# Mutating an antibody against a guanylate kinase-like protein

The target is a guanylate kinase-like domain-containing protein from a Clostridiales bacterium: MQIDLKIDGGRMMLIALAGVTGVGKSYYSQEIENNFNIKKIHTIRTRAIRPGEIDGITGYFMTEDELDNEIVRGNIAIDFSEFGGRYAYLKSEVFSNDNHVFEMHYTHIDGWKKVKPNMISIYILPRNIEIAINNIKSRNLSKEKEDERIKEVYEQYNNFMNNKELQKKFDYIVYNDFNDDSKNELLSLIGRIVKK

The starting binder is an antibody Fv: VH: QVQLQQPGAELVKPGASVKLSCKASGYTFSTDVAHWVKQRPGRGLEWIGRIIIGSGNIKYNEKFKSKATLTVDKPSSTAYMQLSSLTSEDSAVYYCARQLFIGGTLQTYWGQGTTVTVSS VL: QAVVTQESALTTSPGETVTLTCRSSTGAVTTSNGPNWVQEKPDHLFTGLIGGTSDRVPGVPARFSGSLIGNKAALTITGAQTEDEAIYFCALYIGSLLVFGGGTKLTVL

Predicted starting complex, target first:
């Protein structure tokens, strides 16, 4: 009896995009969805829906009890608890027969690897960190929030660059030059990943 | 493989309390659920309640709501059930069952049970 | 109070296929009830078999399968073996609560 374990891993790809704030994760996840038969997965959140958010479109919104019921029923692939809220992902999206992409906070990579060992992880670095910082400054945040996010960029960048063990956890490390060439390089990489 | 460790036996006096433990070794996830189940001879299985390891959220069978208290120590992956105001009706085998989501499948593992004997 | 009902006893022979069922007093059993199956052997040895309707626990023989048949959850043993003689419990989530059935004593002669 032979079971081809590569079929499950190679044909049902979950692609995680990580990187510093302002590096373009949202832009690239959208470009991937637009250029491939790869859909974004949605994050379940237990916090109240905010203006501009639409349940089932920008995310899934549940009460704490509703999320717990889904957990005990086996419908939640993974969840994370942070001060002020809970975040979760559906079994049906994480373990679907389709290819998916999502934006992942780099601190979650160990948890994701335990649940989905064949997940492909890509860390995106800015070639020029000042461009990422300028992207943050253009977001019309309060001065306090802007300063906090800029500190995040430098801390995340330095933490990744000085941490070889963290770097080894990612399948690919790519640079964003914030131009069409770097976009096309990333899209070419994605095309090779899903063809495997 | 996941293994669950429960103490084998507890001998307690009427009116006292006992705290039962259930330690998991192997995989632990935030979605882990610890169930507690009572078995007496000829009485089948009674679900006492469950606690979700990551969130600490608890649900009780109404019958046991004033009898049992569930807690968890996340660092050790140990679930606890305290039984209070013990009577002879509480003499039973108490199982922990851990529900885990691993590799895309929902998997349940059972401890060997703790025999609680309430005697004067 | 929701009641989960199982056959009290079933008899089969080695090599035969046997199906155990699990019914809810509150309505048809669906995947939302998260049917669970557990085997009890002598000396209170409990082994989880099936979770989430059909998810087989690793190490459980492939002859055990879970499904929904009609309005019930089902555990099917395809090609029963003498070591399968045991008591089989199902459990269903009804609302946020887990409810055990009374157990089916399976005899393999």
């Amino acid at each position: 009896m032979q079971i081809d374990l590569k079929i499950d891993g190679g044909r049902m790809m979950l692609i995680a995009l990580a990187g510093v704030t302002g590096v373009g994760k949202s832009y690239y996840s959208q470009e991937i969805e637009n250029n491939f038969n790869i859909k974004k997965i949605h994050t379940i959140r237990t916090r109240a829906i905010r203006p501009g958010e639409i349940d089932g479109i920008t995310g899934y919104f549940m009460t704490e009890d509703e999320l717990d019921n889904e957990i005990v029923r086996g419908n939640i692939a993974i969840d994370f608890s942070e001060f002020g809220g809970r975040y979760a992902y559906l079994k049906s999206e994480v373990f679907s027969n389709d290819n998916h992409v999502f934006e992942m906070h780099y601190t979650h990579i160990d948890g994701w690897k335990k649940v989905k060992p064949n997940m492909i992880s890509i860390y995106i670095l800015p070639r020029n960190i000042e461009i990422a910082i300028n992207n943050i400054k253009s977001r019309n945040l309060s001065k306090e929030k802007e300063d906090e996010r800029i500190k995040e960029v430098y801390e995340q960048y330095n933490n990744f660059m000085n941490n070889k063990e963290l770097q080894k956890k990612f399948d690919y490390i790519v640079y964003n030059d914030f131009n069409d060439d770097s976009k096309n390089e990333l899209l070419s990489l994605i095309g090779r990943i899903v063809k495997k | 493989q996941v293994q669950l460790q429960q103490p084998g036996a507890e001998l307690v006096k009427p009116g006292a309390s006992v705290k039962l433990s259930c330690k998991a070794s192997g995989y632990t996830f935030s979605t882990d659920v610890a169930h507690w189940v009572k078995q007496r001879p000829g009485r089948g299985l009674e679900w006492i309640g469950r606690i979700i390891i990551g969130s600490g959220n608890i649900k009780y069978n109404e019958k046991f709501k004033s009898k049992a208290t569930l807690t968890v120590d996340k660092p050790s992956s140990t679930a606890y059930m305290q039984l209070s105001s013990l009577t002879s009706e509480d003499s039973a085998v108490y199982y922990c069952a851990r529900q885990l989501f691993i590799g895309g499948t929902l998997q349940t593992y059972w401890g060997q049970g703790t025999t609680v004997t309430v005697s004067s | 109070q929701a009641v989960v009902t199982q056959e009290s006893a079933l008899t089969t022979s080695p090599g035969e296929t046997v199906t155990l069922t699990c019914r809810s007093s509150t309505g048809a059993v669906t995947t939302s009830n998260g049917p669970n199956w557990v085997q009890e052997k002598p000396d209170h040895l409990f082994t989880g078999l099936i979770g989430g309707t059909s998810d087989r626990v690793p190490g459980v023989p492939a002859r055990f399968s879970g499904s929904l048949i009609g309005n019930k959850a089902a555990l099917t043993i395809t090609g029963a073996q003498t070591e399968d003689e045991a008591i089989y419990f199902c459990a269903l989530y009804i609302g946020s609560l887990l409810v055990f059935g009374g157990g089916t004593k399976l005899t393999v002669l």

All structures and mutation effects here are computed rather than measured. Numbering runs sequentially along each chain. Binder residues are marked VH or VL, and unmarked residues belong to the target.

The site centers on a target helix carrying V72, which sits against VH V33, VH R50, VH I52 and VL Y93. VH Q99 hydrogen-bonds to its backbone, while the backbones of VL S32 and VL G95 bond to neighboring R73. Further out, VH N57 bonds to D68, VH S30 bonds to D79, and VH F101 lies against A77, K91 and F95.

Each trial mutates the parent, meaning the best design so far.

## Trial 1: VH K59N/G104L

The predicted outcome of VH K59N/G104L is a large loss of binding. In the parent, VH K59 grazes D65, and VH G104 grazes K91 and F95. The variant has no reliable pose to inspect. Leucine may crowd a spot that suits glycine, but this trial cannot separate the two mutations. Neither is kept.

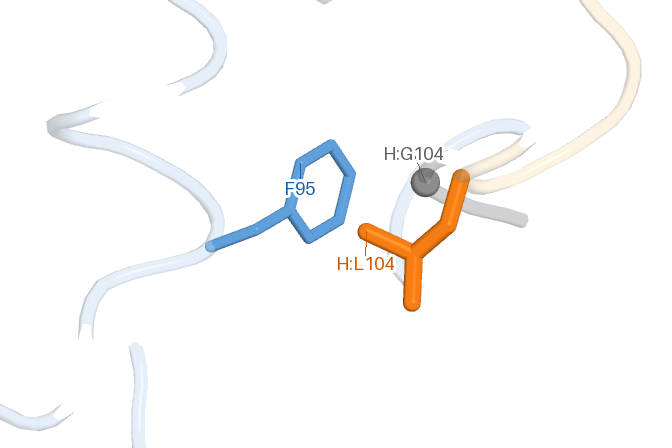
VH G104L near target F95, with the old residue gray, the new one orange and the target's blue. Only one of the repeated predictions is pictured each time, with dashes for its possible hydrogen bonds; some don't hold up in repeat predictions, and the text doesn't count them.

## Trial 2: VL Y93F

Our model estimates that VL Y93F leaves binding about unchanged. Tyrosine rests against V72, and phenylalanine keeps that contact while also meeting R73. The hydroxyl therefore looks dispensable at this CDR-L3 position. With no clear gain, the parent stays.

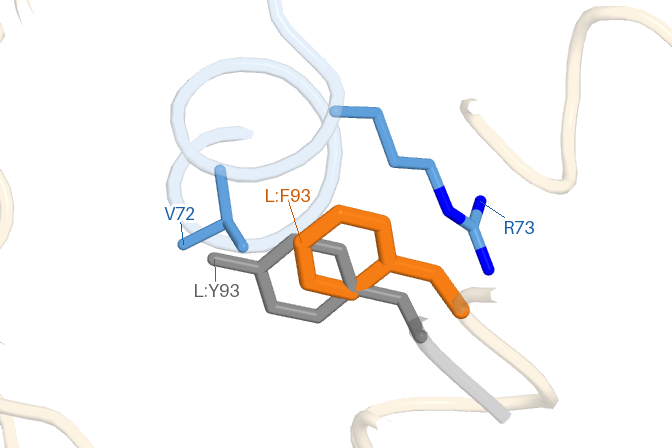
VL Y93F beside target V72 and R73.

## Trial 3: VH S30N

The VH S30N variant seems, by prediction, to bind about as strongly as the parent. This CDR-H1 serine hydrogen-bonds to both the side chain and backbone of D79, whereas asparagine only brushes it. The contacts don't explain why losing those bonds costs so little. Serine stays.

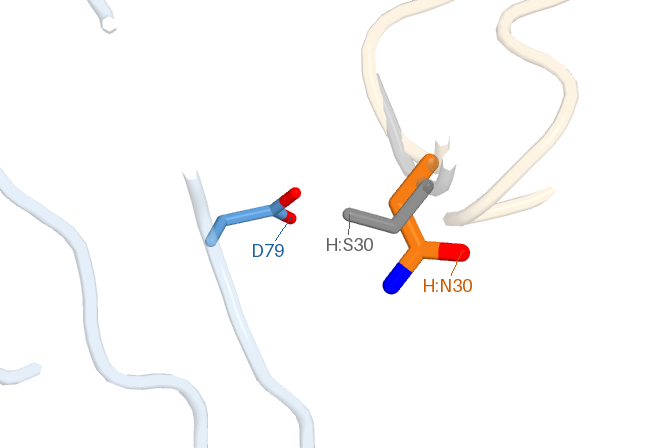
VH S30N beside target D79.

## Trial 4: VL G95N

As a variant of the parent, VL G95N is predicted to be an equally effective binder. Glycine's backbone bond to R73 disappears, and asparagine finds no lasting contact. Next door, VL S96 gains a hydrogen bond to N69, which may compensate. The mutation is not carried forward.

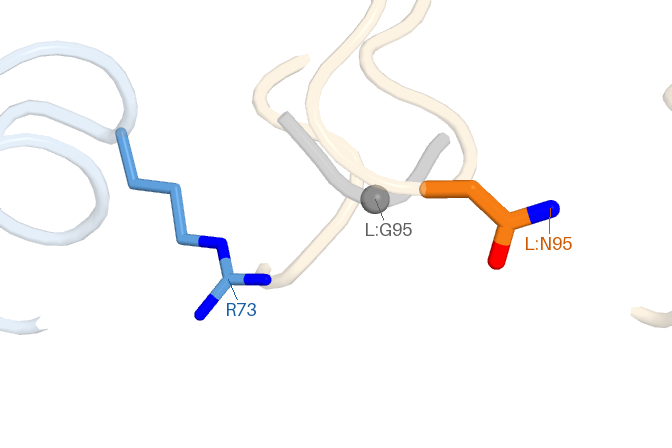
VL G95N beside target R73.

## Trial 5: VH G104I

For VH G104I, the computed outcome is a steep drop in binding, and the mutation is discarded. Glycine lightly touches K91 and F95, and with isoleucine the complex can no longer be placed with confidence. Both variants with a bulky residue here fare badly, suggesting that CDR-H3 needs glycine's small size or backbone freedom.

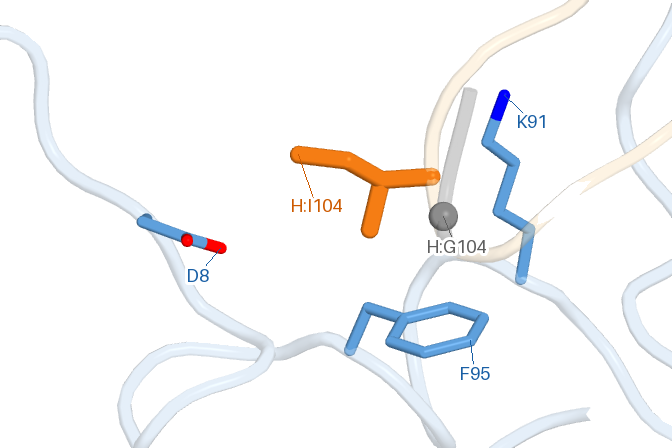
VH G104I with target D8, K91 and F95.

## Trial 6: VH F29D

Our model estimates that VH F29D diminishes binding. Phenylalanine only skims K114, and although aspartate could in principle pair with that lysine, no dependable pose emerges. An aromatic residue here often supports the fold of CDR-H1, so a charge may unsettle the loop. Phenylalanine remains.

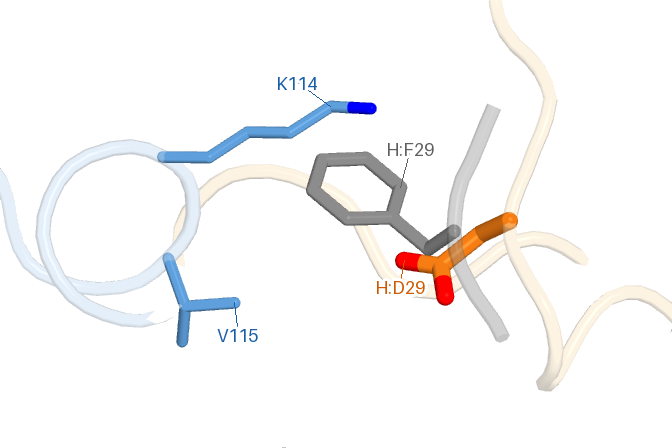
VH F29D near target K114 and V115.

## Trial 7: VH F101L

In the prediction, the VH F101L variant appears to bind more strongly than the parent. Phenylalanine lies against A77, K91 and F95, while the smaller leucine settles against I76 and A77, and the pose shifts. VH T31 takes over a hydrogen bond to D79 from VH S30, and VH L106 meets V72 as VH R50 and VH I52 leave it.

A compact hydrophobic side chain may let the antibody seat itself better than a rigid ring does. This variant becomes the parent.

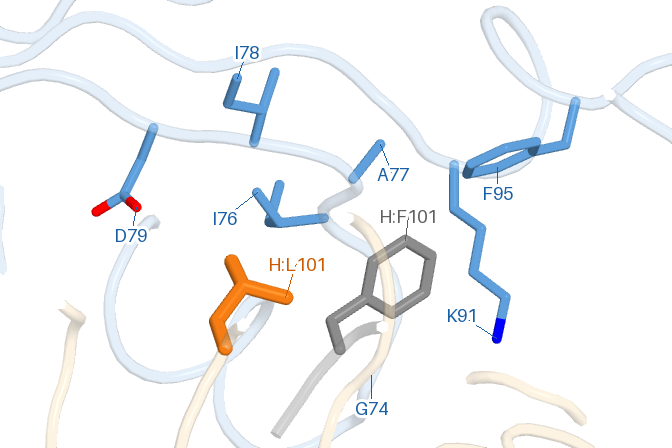
VH F101L among target residues including I76, A77, K91 and F95.

## Trial 8: VL L98Y

Set against the new parent, VL L98Y is a far weaker predicted binder and is dropped. Neither leucine nor tyrosine holds a contact with the target, so the effect looks indirect. VH R50 and VL Y93 gain hydrogen bonds to N69, but VH Q99 loses its bond to the V72 backbone. The larger ring may disturb how the two chains' loops fit together.

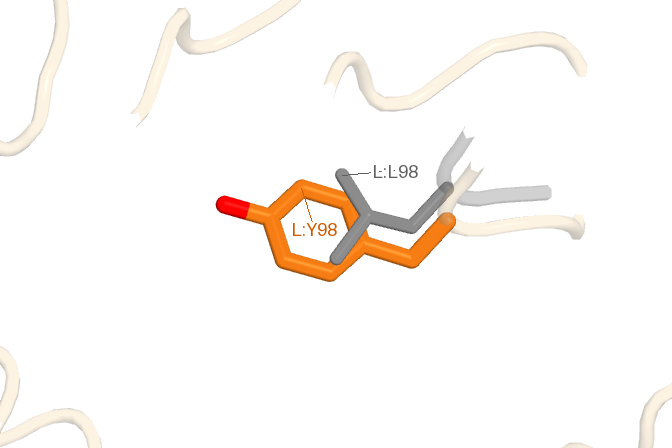
VL L98Y, with no target residue close enough to be drawn.

## Trial 9: VL S32D

The modelled outcome of VL S32D is essentially no change in binding. The bond to R73 survives, as makes sense for one formed by the binder's backbone. Aspartate also brings a negative charge near the negative E70, with no evident net penalty. The parent keeps serine.

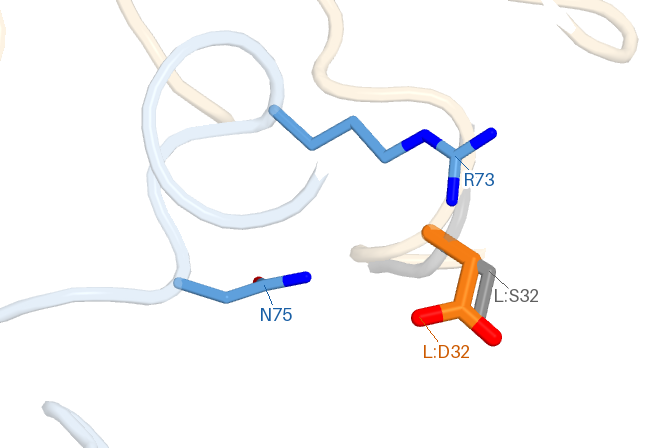
VL S32D near target R73 and N75.

## Trial 10: VL G34S

Our model estimates that VL G34S boosts binding. Glycine in CDR-L1 hardly reaches R73, whereas serine presses against it and hydrogen-bonds to its backbone. The pose shifts too: VH F29 now lies against K114 and V115, and VH S30 takes back the D79 bond from VH T31. VH K59 loses a salt bridge with D65, and VH L101 leaves I76.

The benefit could come from the local bond, the new seating or both. The mutation joins VH F101L in the parent.

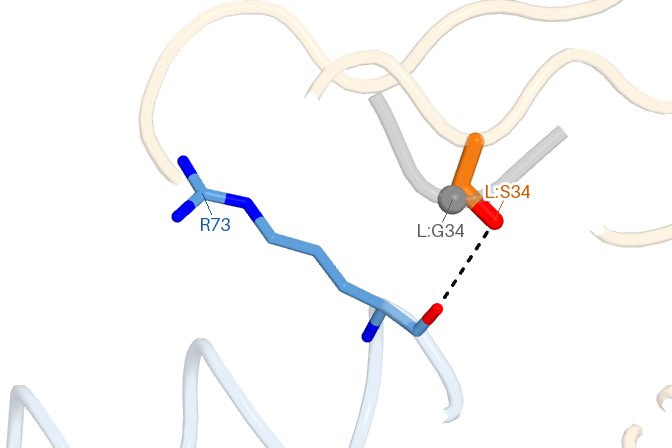
VL G34S beside target R73.

## Trial 11: VL S32D

On this updated parent, the VL S32D variant again seems about level in predicted binding. Serine and aspartate both make the backbone bond to R73, which supports the idea that the main chain does the work here. The parent is unchanged.

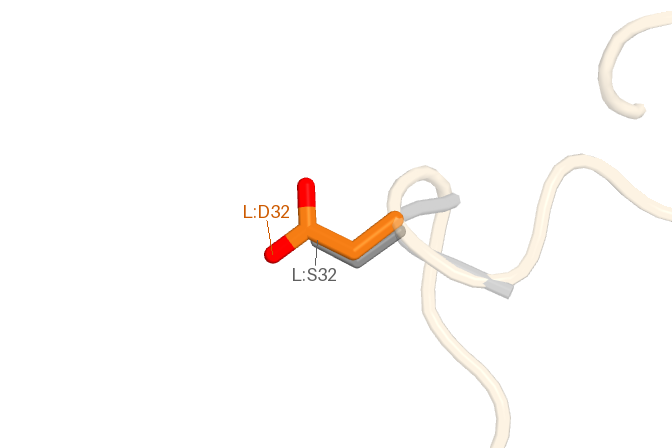
VL S32D, with no target residue near enough to appear.

## Trial 12: VH L100I/VL Y93L

As a variant of the parent, VH L100I/VL Y93L is a stronger predicted binder. VH position 100 has no persistent target contact with either side chain. At VL position 93, tyrosine meets V72, while leucine covers both V72 and R73, perhaps fitting the nonpolar stem of the arginine.

VL S34 and VL G95 both lose their hydrogen bonds with R73, so better packing may outweigh those bonds. Neither mutation is tested alone, so the credit goes to the pair, and both are carried forward.

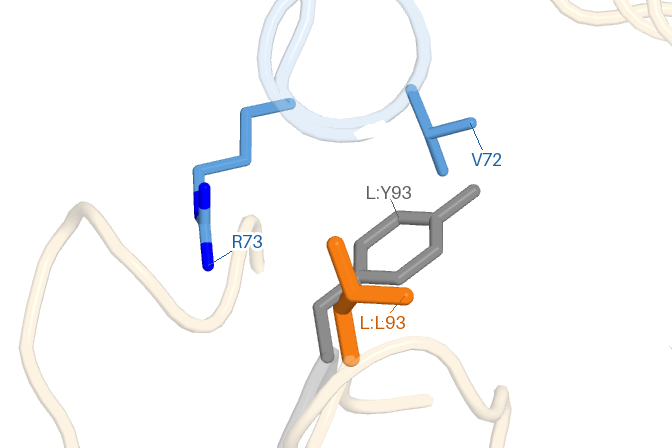
VL Y93L beside target V72 and R73.

## Trial 13: VH L101Y

The predicted result of VH L101Y is a loss of binding. Leucine now rests on K91, and tyrosine reaches A77, K91 and F95, just as the original phenylalanine does. VH Q99 gains packing against V72, but VH I52 loses it, and the VH T28 backbone gives up a bond to K114. An aromatic ring seems to buy local contact at the expense of the wider fit. Leucine stays.

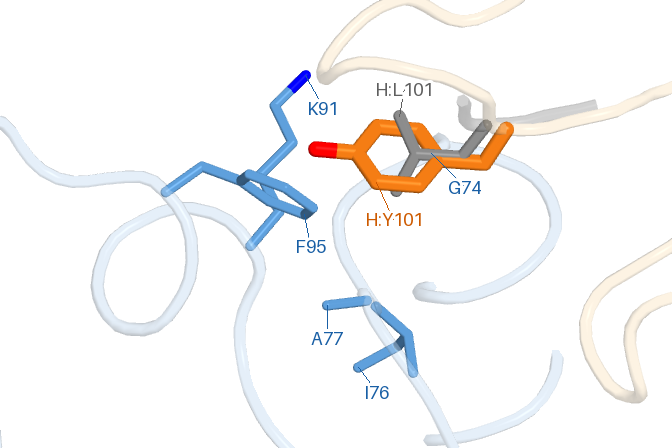
VH L101Y among target G74, I76, A77, K91 and F95.

## Trial 14: VH L101V

Our model estimates that VH L101V makes little difference to binding. Valine keeps leucine's contact with K91 and adds G74. Elsewhere, VH S30 bonds to the D79 backbone and VL S34 regains its hold on R73, while VH T31 leaves I71. Either aliphatic side chain appears to suit the position, and the parent stands.

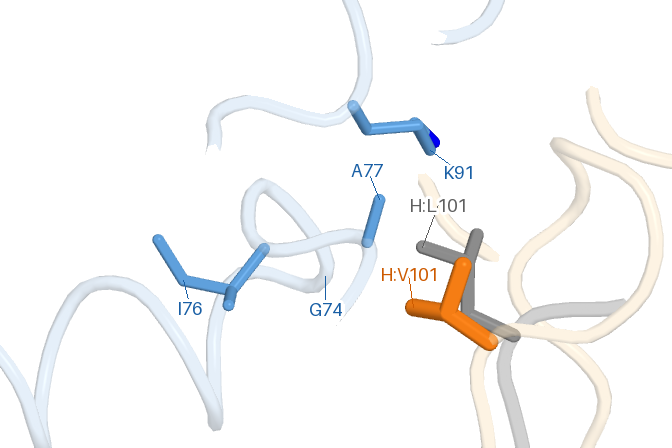
VH L101V among target G74, I76, A77 and K91.

## Trial 15: VL S34G

The VL S34G reversion seems, as modelled, to bind less strongly than the parent. Serine by now only brushes V72 and R73, and glycine just grazes R73, yet the pose shifts. VH F29 leaves K114 and V115, and VH T28 loses its K114 bond. Earlier contacts return: VH T31 with D79, VH K59 with D65, and VH L101 with I76.

This largely reverses trial 10, suggesting that serine matters more for the overall seating than for its own hydrogen bond. Serine is retained.

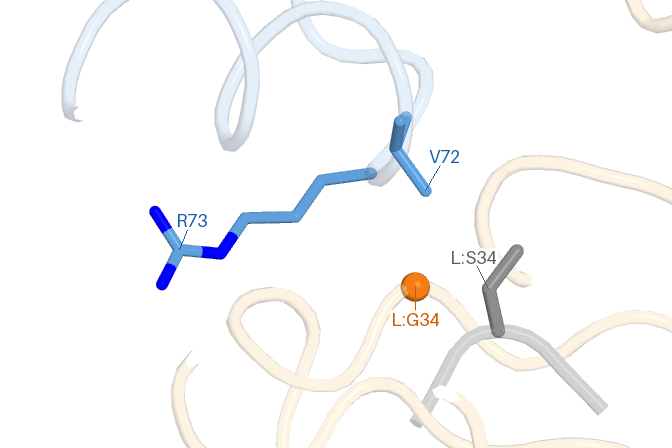
VL S34G near target V72 and R73.

## Trial 16: VL S96A/L98Y

Compared with the parent, VL S96A/L98Y is expected to be an equally effective binder. Alanine skims N69 just as serine does, and tyrosine makes a faint contact with V72 that leucine lacks. The heavy penalty of trial 8 is absent, but the parent has changed since then, so VL S96A cannot be credited with a rescue. Neither mutation is kept.

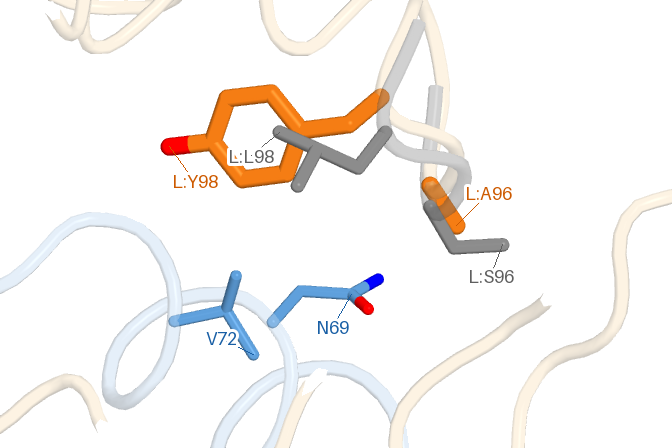
VL S96A/L98Y near target N69 and V72.

## The final design: VH L100I/F101L and VL G34S/Y93L

The best design has a confidently modelled interface and is predicted to bind far better than the start: VH: QVQLQQPGAELVKPGASVKLSCKASGYTFSTDVAHWVKQRPGRGLEWIGRIIIGSGNIKYNEKFKSKATLTVDKPSSTAYMQLSSLTSEDSAVYYCARQILIGGTLQTYWGQGTTVTVSS VL: QAVVTQESALTTSPGETVTLTCRSSTGAVTTSNSPNWVQEKPDHLFTGLIGGTSDRVPGVPARFSGSLIGNKAALTITGAQTEDEAIYFCALLIGSLLVFGGGTKLTVL

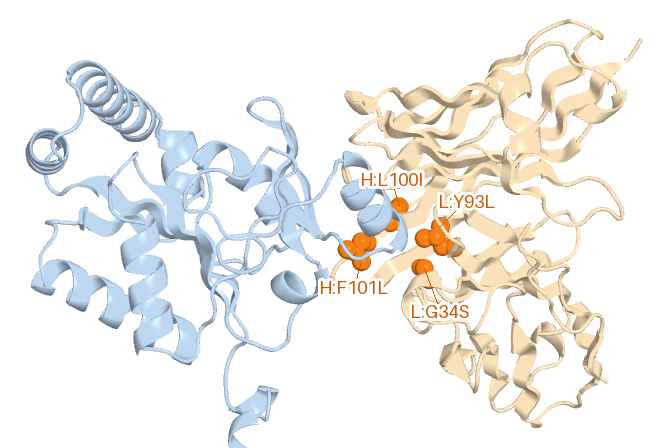
The whole final complex, with the target pale blue, the binder pale orange and the side chains that differ from the start as orange spheres.

## What this target wants

The predictions favor a largely nonpolar cradle around target I71 and V72, built from VH T31, VH V33, VH R50, VH I52 and VL L93, with VH L106 against G74. Hydrogen bonds surround it: VH N57 to D68, VH Q99 to the V72 backbone, the VL S32 backbone to R73, and an apparently less critical VH S30 to D79.

At VH 101, they favor leucine or valine over an aromatic ring. At VL 34, they favor serine over glycine, along with a pose that brings VH T28 and VH F29 to target K114. Leucine at VL 93 is favored as a pair with isoleucine at VH 100.

They argue against bulk at VH G104 and aspartate at VH F29, and they make tyrosine at VL 98 a risk that depends on the surrounding sequence. Across these trials, predicted binding seems to depend more on how the whole antibody sits than on how many contacts any one residue makes.